# Designing a minibinder against an Aspergillus ABM domain

The target is an ABM domain-containing protein from Aspergillus, and the sequence here may represent just one of its domains.

Target sequence: MSENLQFFTDLDPENPFTKQVQQTRGPVTLVNTFIVPQGKMDEFLRVWKDDAAFMKAQPGFLSAQLYRGVESNVIINVANWETSANLANAVLSSYFQENLKRYPEGLKICPQLLEKMAIPNLCTA

Its binding site combines helical surface with neighboring loops. The binder is a 92-residue helical miniprotein.

Starting binder: SEEAERLFREAAEIAELGPEDEDNFSRAMQLAMQLGQIRFSGRGGREEEAIERAAEVVREFLRQFLQATSREEKERVFREMAEFAERFLASR

Folding the sequences together gives this model.
Amino acid sequence: MSENLQFFTDLDPENPFTKQVQQTRGPVTLVNTFIVPQGKMDEFLRVWKDDAAFMKAQPGFLSAQLYRGVESNVIINVANWETSANLANAVLSSYFQENLKRYPEGLKICPQLLEKMAIPNLCTA
Amino acid sequence: SEEAERLFREAAEIAELGPEDEDNFSRAMQLAMQLGQIRFSGRGGREEEAIERAAEVVREFLRQFLQATSREEKERVFREMAEFAERFLASR
Repeated sequence: MSENLQFFTDLDPENPFTKQVQQTRGPVTLVNTFIVPQGKMDEFLRVWKDDAAFMKAQPGFLSAQLYRGVESNVIINVANWETSANLANAVLSSYFQENLKRYPEGLKICPQLLEKMAIPNLCTA
Repeated sequence: SEEAERLFREAAEIAELGPEDEDNFSRAMQLAMQLGQIRFSGRGGREEEAIERAAEVVREFLRQFLQATSREEKERVFREMAEFAERFLASR
């Protein structure tokens, strides 16, 4: 019997990641949050390393930084891309999609696509 | 599987509505990713291979959509995706 295990969730269900990439825009930042099952961090990181190598080679990739929550099994990747279409194209690739199956069962993934905001005297875009 | 057939049926319905309806690309992309996440007990065999191959086809249509530069081209991609999904369902 087959079963659909959903890894992905969205912080804002009204504006999911798949909707955010519909219109090409850029530059964009992806903040991708992973909730790694207890005892599975090494397994997660081995897969993530292959994902990162693939993404680094894709058109439009600019940079990435991986963070681990203090005393936590939460991992956050902050990645910058020239355009949202570049990111979506990489996500839709067979390599990335097949690699998702290698992650430990129970992994939760929460992507959020962001643009810089310009706030006078505080933030530049 | 029943889940895969439901997802393809939903994809066909969304694709027939066309890309101008709000959210239809997003819904199609969500369905394509869900299809790729389906896991089978044991090896899965021929059914798993067929579903994975079909999911790859749907993802390629969505990549073509992202590259499309005209409304007519985007509509053609969605129409072709709907036809594919219907053929896949009929073959099951």

All structures and all changes in binding described here come from computation, and none has been checked by experiment. Each variant is built on the running best and compared with it, beginning with the starting binder. Replacements are always in the binder, and target residues are marked as such.

## Helix 3 and the target's N-terminus

What does R59F do? Binder R59, in helix 3, lies against target L92 and Q97 and hydrogen-bonds to the backbone of L92.

Result: The replacement is predicted to be harmful. Phenylalanine reaches the same residues but cannot donate the hydrogen bond, a likely reason for the loss. Binder R39 and F40 also lose contacts with the target's N-terminus.

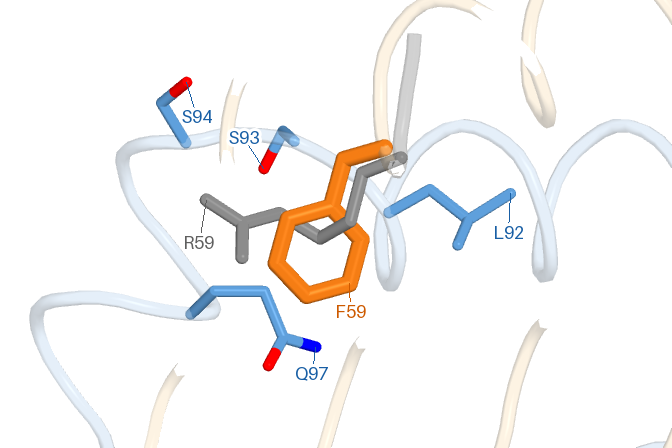
R59F beside target L92, S94 and Q97, with the old side chain gray, the new one orange and target residues blue. In every panel, a dashed line is a polar contact in that particular model; only those that persist from model to model count as bonds in the text.

How does I38F fare? Binder I38, in helix 2, only grazes target S2, E3 and N4.

Result: The change is predicted to be harmless but no help, and is not kept. The ring rests more fully against those residues, but this polar chain end probably offers little nonpolar surface to bury.

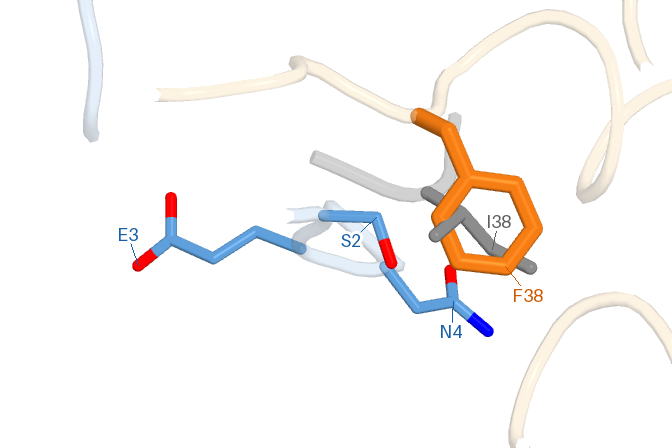
I38F beside target S2, E3 and N4.

What follows from S1Y + Q30L + R39V? Binder S1, at the chain's start, hydrogen-bonds to target S2. In helix 2, Q30 hydrogen-bonds to target T18, while R39 touches target L5 and makes a backbone-to-backbone bond with target E3.

Result: The predicted loss is large, and no reliable binding arrangement emerges. Leucine cannot reproduce the side-chain bond of Q30, and valine is a poor helix former, but the effects cannot be separated.

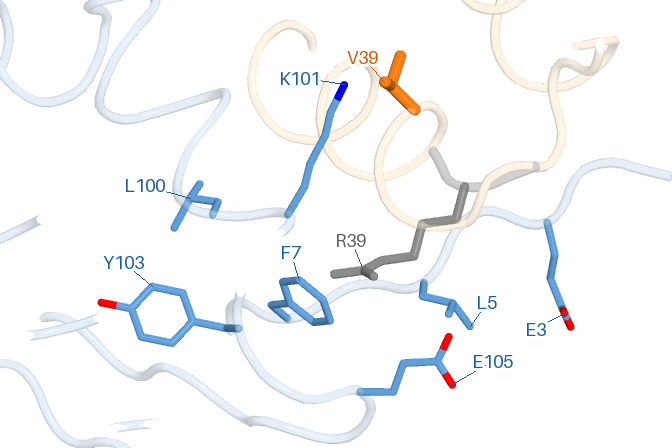
R39V superposed on the earlier pose, near target E3, L5 and K101.

## Helix 2 and its flanks

What happens with S26T + M29F + V58I? In helix 2, S26 hydrogen-bonds to target T18 and the backbone of target K19, and M29 touches target T18, V21 and L92. V58, in helix 3, has no consistent target contact.

Result: The variant comes out behind in the prediction. F29 additionally reaches target A88 and V91, while I58 stays out of contact. T26 still touches its partners but loses the hydrogen bonds. The salt bridge from binder D23 to target K19 disappears too, as do bonds to the target's N-terminus. Threonine's extra methyl group may disturb a close polar fit.

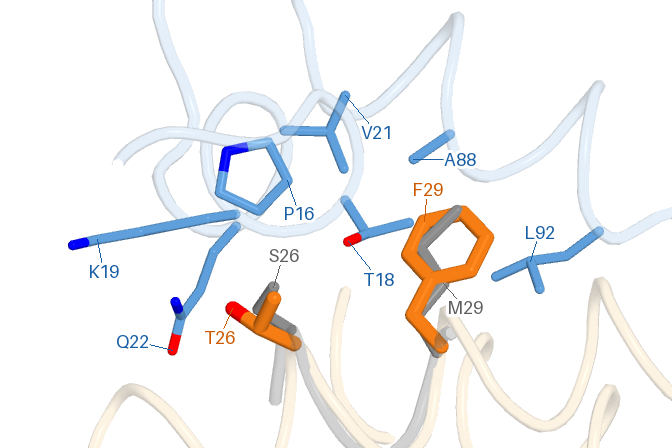
M29F and S26T near target T18, K19, V21 and L92.

How does E3M + Q30I + R39M compare? Binder E3, in helix 1, hydrogen-bonds to target N4. Q30 bonds to target T18, and R39 meets target E3 and L5.

Result: This variant falls far behind in the prediction, with no dependable placement on the target. Q30 has again become nonpolar, which suggests that its bond matters, although R39 has also changed both times.

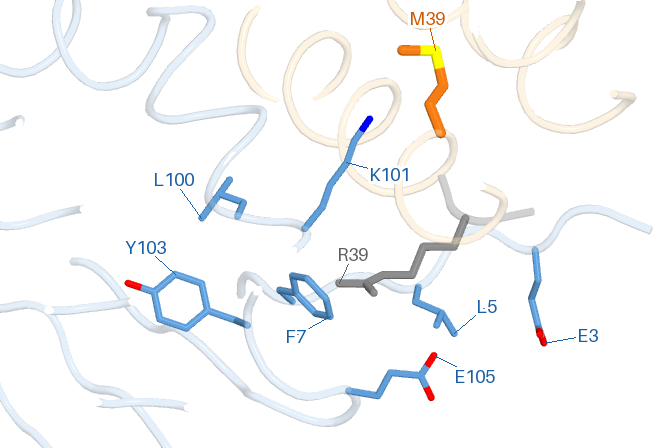
R39M superposed on the earlier pose, near target E3, L5 and K101.

What is the effect of S41D? Binder S41, toward the end of helix 2, hydrogen-bonds to the backbone of target M1.

Result: A predicted gain makes this the running best. D41 only brushes target M1, and binder F40 loses its contact with target S2. These contacts do not explain the gain, but they suggest that holding the target's extreme N-terminus is unnecessary.

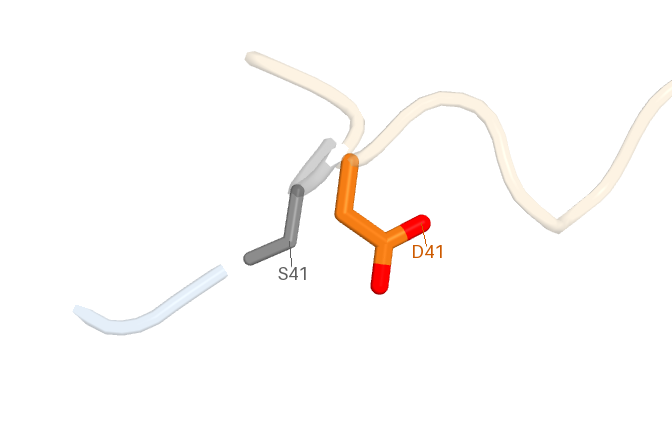
S41D with the old binder superposed on the new pose and no target residue close enough to draw.

What does E48D + E52L + R63Y do to helix 3? Binder E48 has no regular partner, E52 sits near the similarly charged target E98, and R63 hydrogen-bonds to target N89 while touching target L92.

Result: The modelled interface deteriorates severely, leaving no trustworthy complex. Leucine would remove a charge repulsion, but tyrosine may be unable to mimic the flexible reach of R63. No single replacement can be blamed.

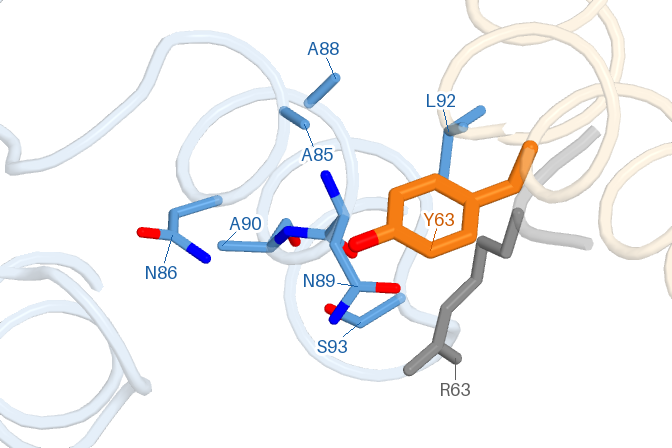
R63Y superposed on the earlier pose, near target A88, N89 and L92.

## The surface around target L92 and Q97

How does M29F + G36S + F40R fare? All three sit in helix 2. M29 touches target T18, V21 and L92, G36 is at the margin of contact with target K101, and F40 now has no lasting partner.

Result: The variant comes out ahead in the prediction and becomes the running best. F29 again extends to target A88 and V91, S36 meets target Q97, and R40 remains free. Binder Q37 gains hydrogen bonds to target Q97, while binder E22, R39 and R63 each give up a hydrogen bond.

The ring plausibly fills the nonpolar patch better than methionine, and serine may steady the helix more than glycine, though neither is tested alone. Since M29F also appears in the earlier losing variant, S26T or V58I now looks the likelier cause of that loss.

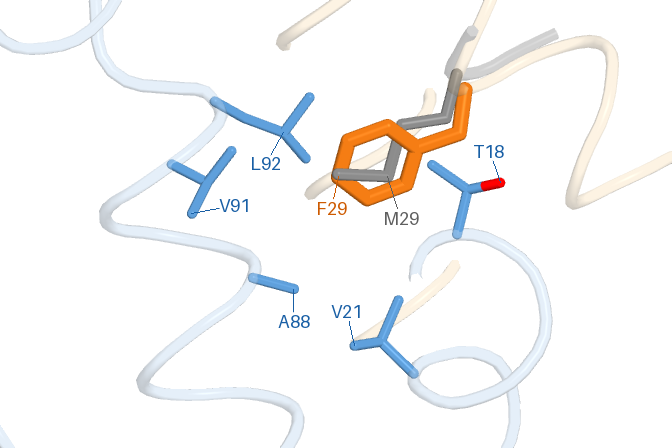
M29F among target T18, V21, A88, V91 and L92.

What comes of F29T + Q37Y + R59Y? Binder F29 covers the nonpolar patch. Q37 bonds to target Q97 and touches target L100 and K101, while R59 bonds to target S94 and the backbone of target L92.

Result: The combination is predicted to be very harmful, and its binding position is unresolved. Threonine would cover much less of the patch, and both tyrosines put rigid rings in place of flexible hydrogen-bond donors. Any of these could contribute.

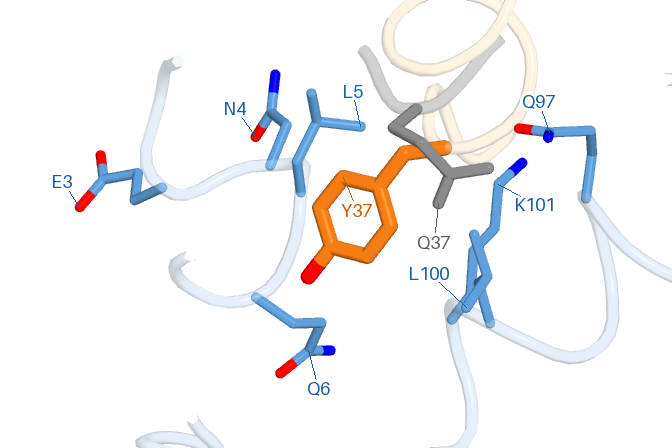
Q37Y superposed on the earlier pose, near target Q97, L100 and K101.

What does R63L do? Binder R63 lies along target N89 and L92 and hydrogen-bonds to the backbone of N89.

Result: This single replacement brings a large predicted loss. Leucine touches both residues but cannot make the bond, and binder Q37 also loses a bond to target Q97. As at binder position 59, nonpolar contact seems an inadequate substitute for arginine's bond to the backbone.

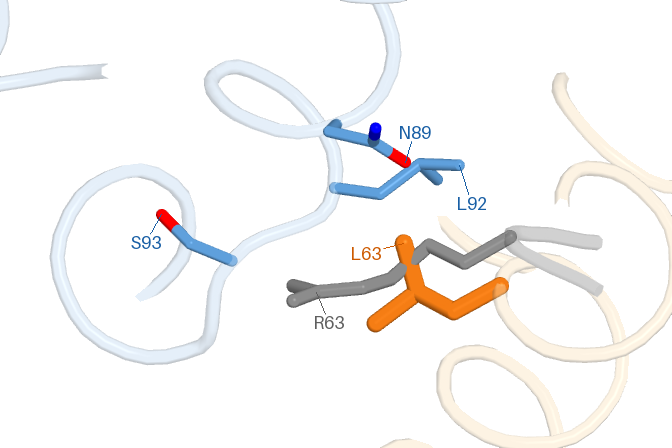
R63L beside target N89, L92 and S93.

## Target T18 to Q22 and the opposite rim

How does F25L + S26D + L62Y compare? Binder F25, in helix 2, rests against target V21 and Q22, and S26 bonds to target T18 and K19. L62, in helix 3, touches target L92.

Result: The variant lands far behind in the prediction, without a credible docked structure. Leucine offers less surface, aspartate lacks serine's hydroxyl donor, and tyrosine may crowd target L92. Their individual costs are unknown.

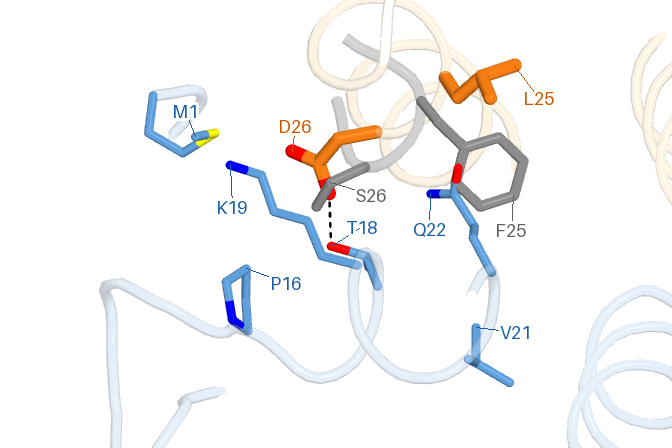
S26D and F25L near target T18, K19, V21 and Q22.

What happens with S26V + Q34D + R59K? Binder S26 bonds to target T18 and K19, Q34 in helix 2 touches target L5, and R59 bonds to target L92 and S94.

Result: A large loss is predicted, and the binder cannot be placed with any certainty. Valine has no hydroxyl, and aspartate is a weak helix former. Lysine preserves charge but lacks arginine's broad hydrogen-bonding group. All are possible causes.

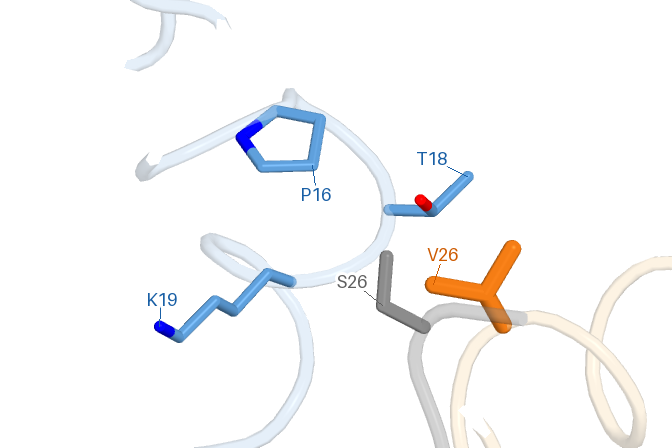
S26V beside target P16, T18 and K19.

What does E52R + R59Y + E60R do? In helix 3, E52 sits near the negative target E98, R59 bonds to target L92 and S94, and E60 has no stable target contact.

Result: The modelled interface deteriorates sharply, and the binder settles differently. R52 forms a salt bridge with target E98 but approaches the positive target K101, while R60 remains free. Y59 bonds to target Q97 in place of L92 and S94, and binder S36 and Q37 lose their hold on that glutamine. Losing the R59 bonds may outweigh the new salt bridge.

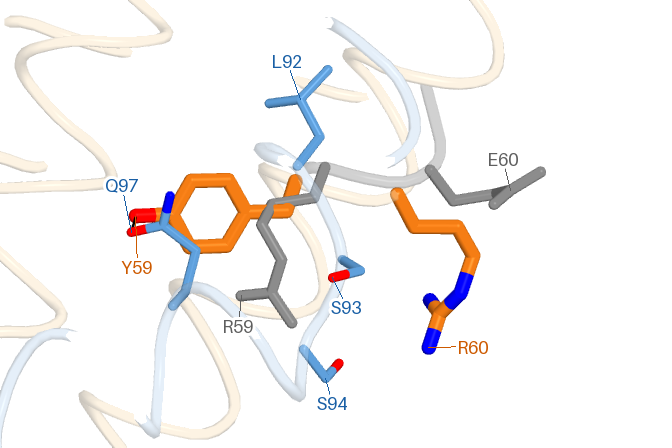
R59Y and E60R near target L92, S94 and Q97.

What is the effect of F25Q? The ring of binder F25 lies against target V21 and Q22.

Result: It is predicted to be very harmful. Glutamine hardly reaches target Q22, the binder moves, and binder S26 and Q30 lose contacts with target T18. The ring probably both covers target V21 and holds helix 2 in position for its neighbors' interactions.

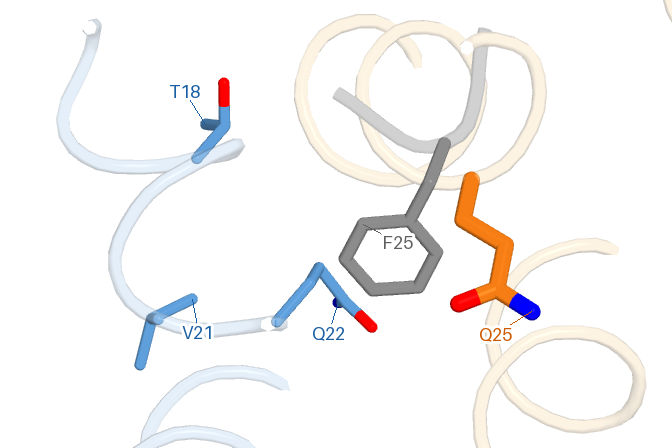
F25Q beside target T18, V21 and Q22.

How does D23E + F29H + E52M fare? Binder D23, in helix 2, forms a salt bridge with target K19. F29 occupies the nonpolar patch, and E52 is near target E98.

Result: The predicted loss is severe, with no convincing bound arrangement. Histidine's smaller, polar ring may suit the patch poorly, and glutamate's extra length may upset the salt bridge. Removing the charge at binder position 52 does not rescue the combination.

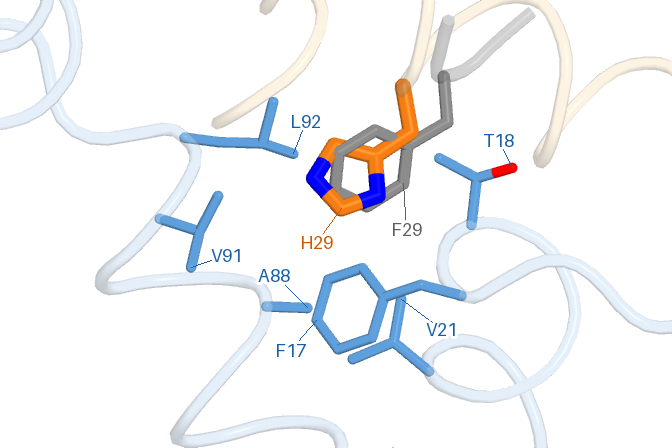
F29H among target T18, V21, A88, V91 and L92.

## Along helix 2

What follows from R27W + M33F + L66V? In helix 2, R27 has no persistent partner and M33 touches target L5, F8 and V91. L66, in helix 3, touches target Q22 and A88.

Result: The variant comes out far behind in the prediction. W27 only skims target M1, F33 exchanges target V91 for Q97, and V66 loses target Q22. Binder S26 and Q37 also lose hydrogen bonds. A rigid ring at position 33 and a shorter side chain at 66 may together disturb how the helices sit.

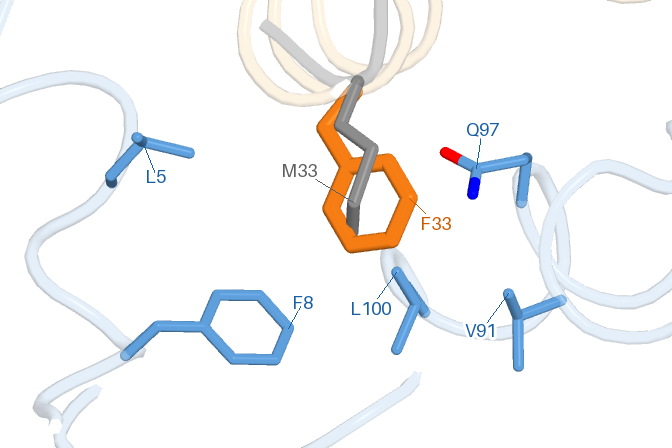
M33F among target L5, F8, V91, Q97 and L100.

What does E22P + Q37A + I38L do to helix 2? Binder E22 touches target K19 and Q22. Q37 bonds to target Q97 and touches target L100 and K101, while I38 now has no consistent contact.

Result: The modelled interface improves, and this becomes the running best. P22 keeps the contacts of E22, while neither A37 nor L38 engages the target steadily, so the contacts do not explain the gain. Proline can suit a helix's first turn, and alanine and leucine favor helices, so the binder may hold its shape better.

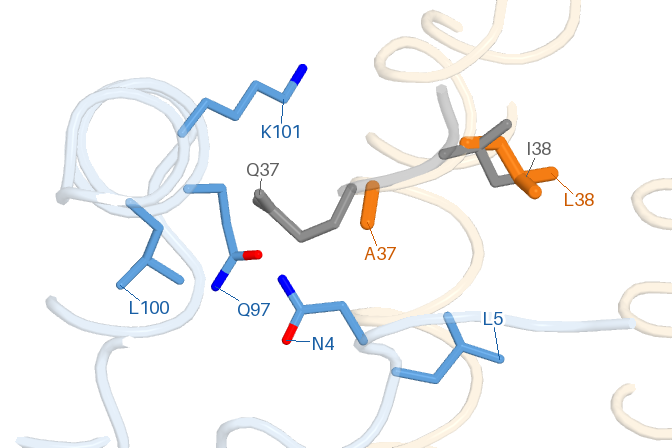
Q37A and I38L near target L5, Q97, L100 and K101.

## What this target wants from a binder

The overall best carries E22P + M29F + G36S + Q37A + I38L + F40R + S41D. It is predicted to be far better than the starting binder, and its interface is modelled with confidence.

Final binder: SEEAERLFREAAEIAELGPEDPDNFSRAFQLAMQLSALRRDGRGGREEEAIERAAEVVREFLRQFLQATSREEKERVFREMAEFAERFLASR

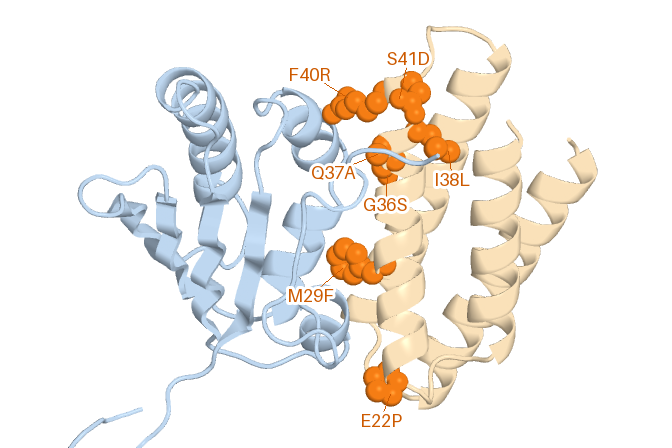
The final complex, with the target pale blue, the binder pale orange and side chains that differ from the start as orange spheres.

The predictions favor a nonpolar center on binder helices 2 and 3. F25 covers target V21 and Q22, and F29 spans target T18, V21, V91 and L92. Around them, binder M33 meets target F8, L62 meets target L92, F65 meets target Q22, and L66 meets target A88.

They also favor well-placed polar groups beside that center: arginines at binder positions 59 and 63 for the backbone of target L92 and N89, a small serine at 26 and glutamine at 30 for target T18, and aspartate at 23 for target K19. The evidence is firmest for F25, R59 and R63, each replaced alone. The other preferences rest on combined replacements or modelled contacts.

The changes to avoid, by these predictions, are nonpolar substitutes for the two arginines and smaller, polar residues in place of the central rings. Extra contact with the target's N-terminus brings no predicted benefit, and the bonds from binder Q37 appear dispensable. Like charges remain close at the rim, with binder E52 near target E98 and binder R39 and R40 near target K101, yet no variant that replaces E52 comes out ahead. The predictions favor preserving the central rings and their neighboring hydrogen bonds before adjusting those charges.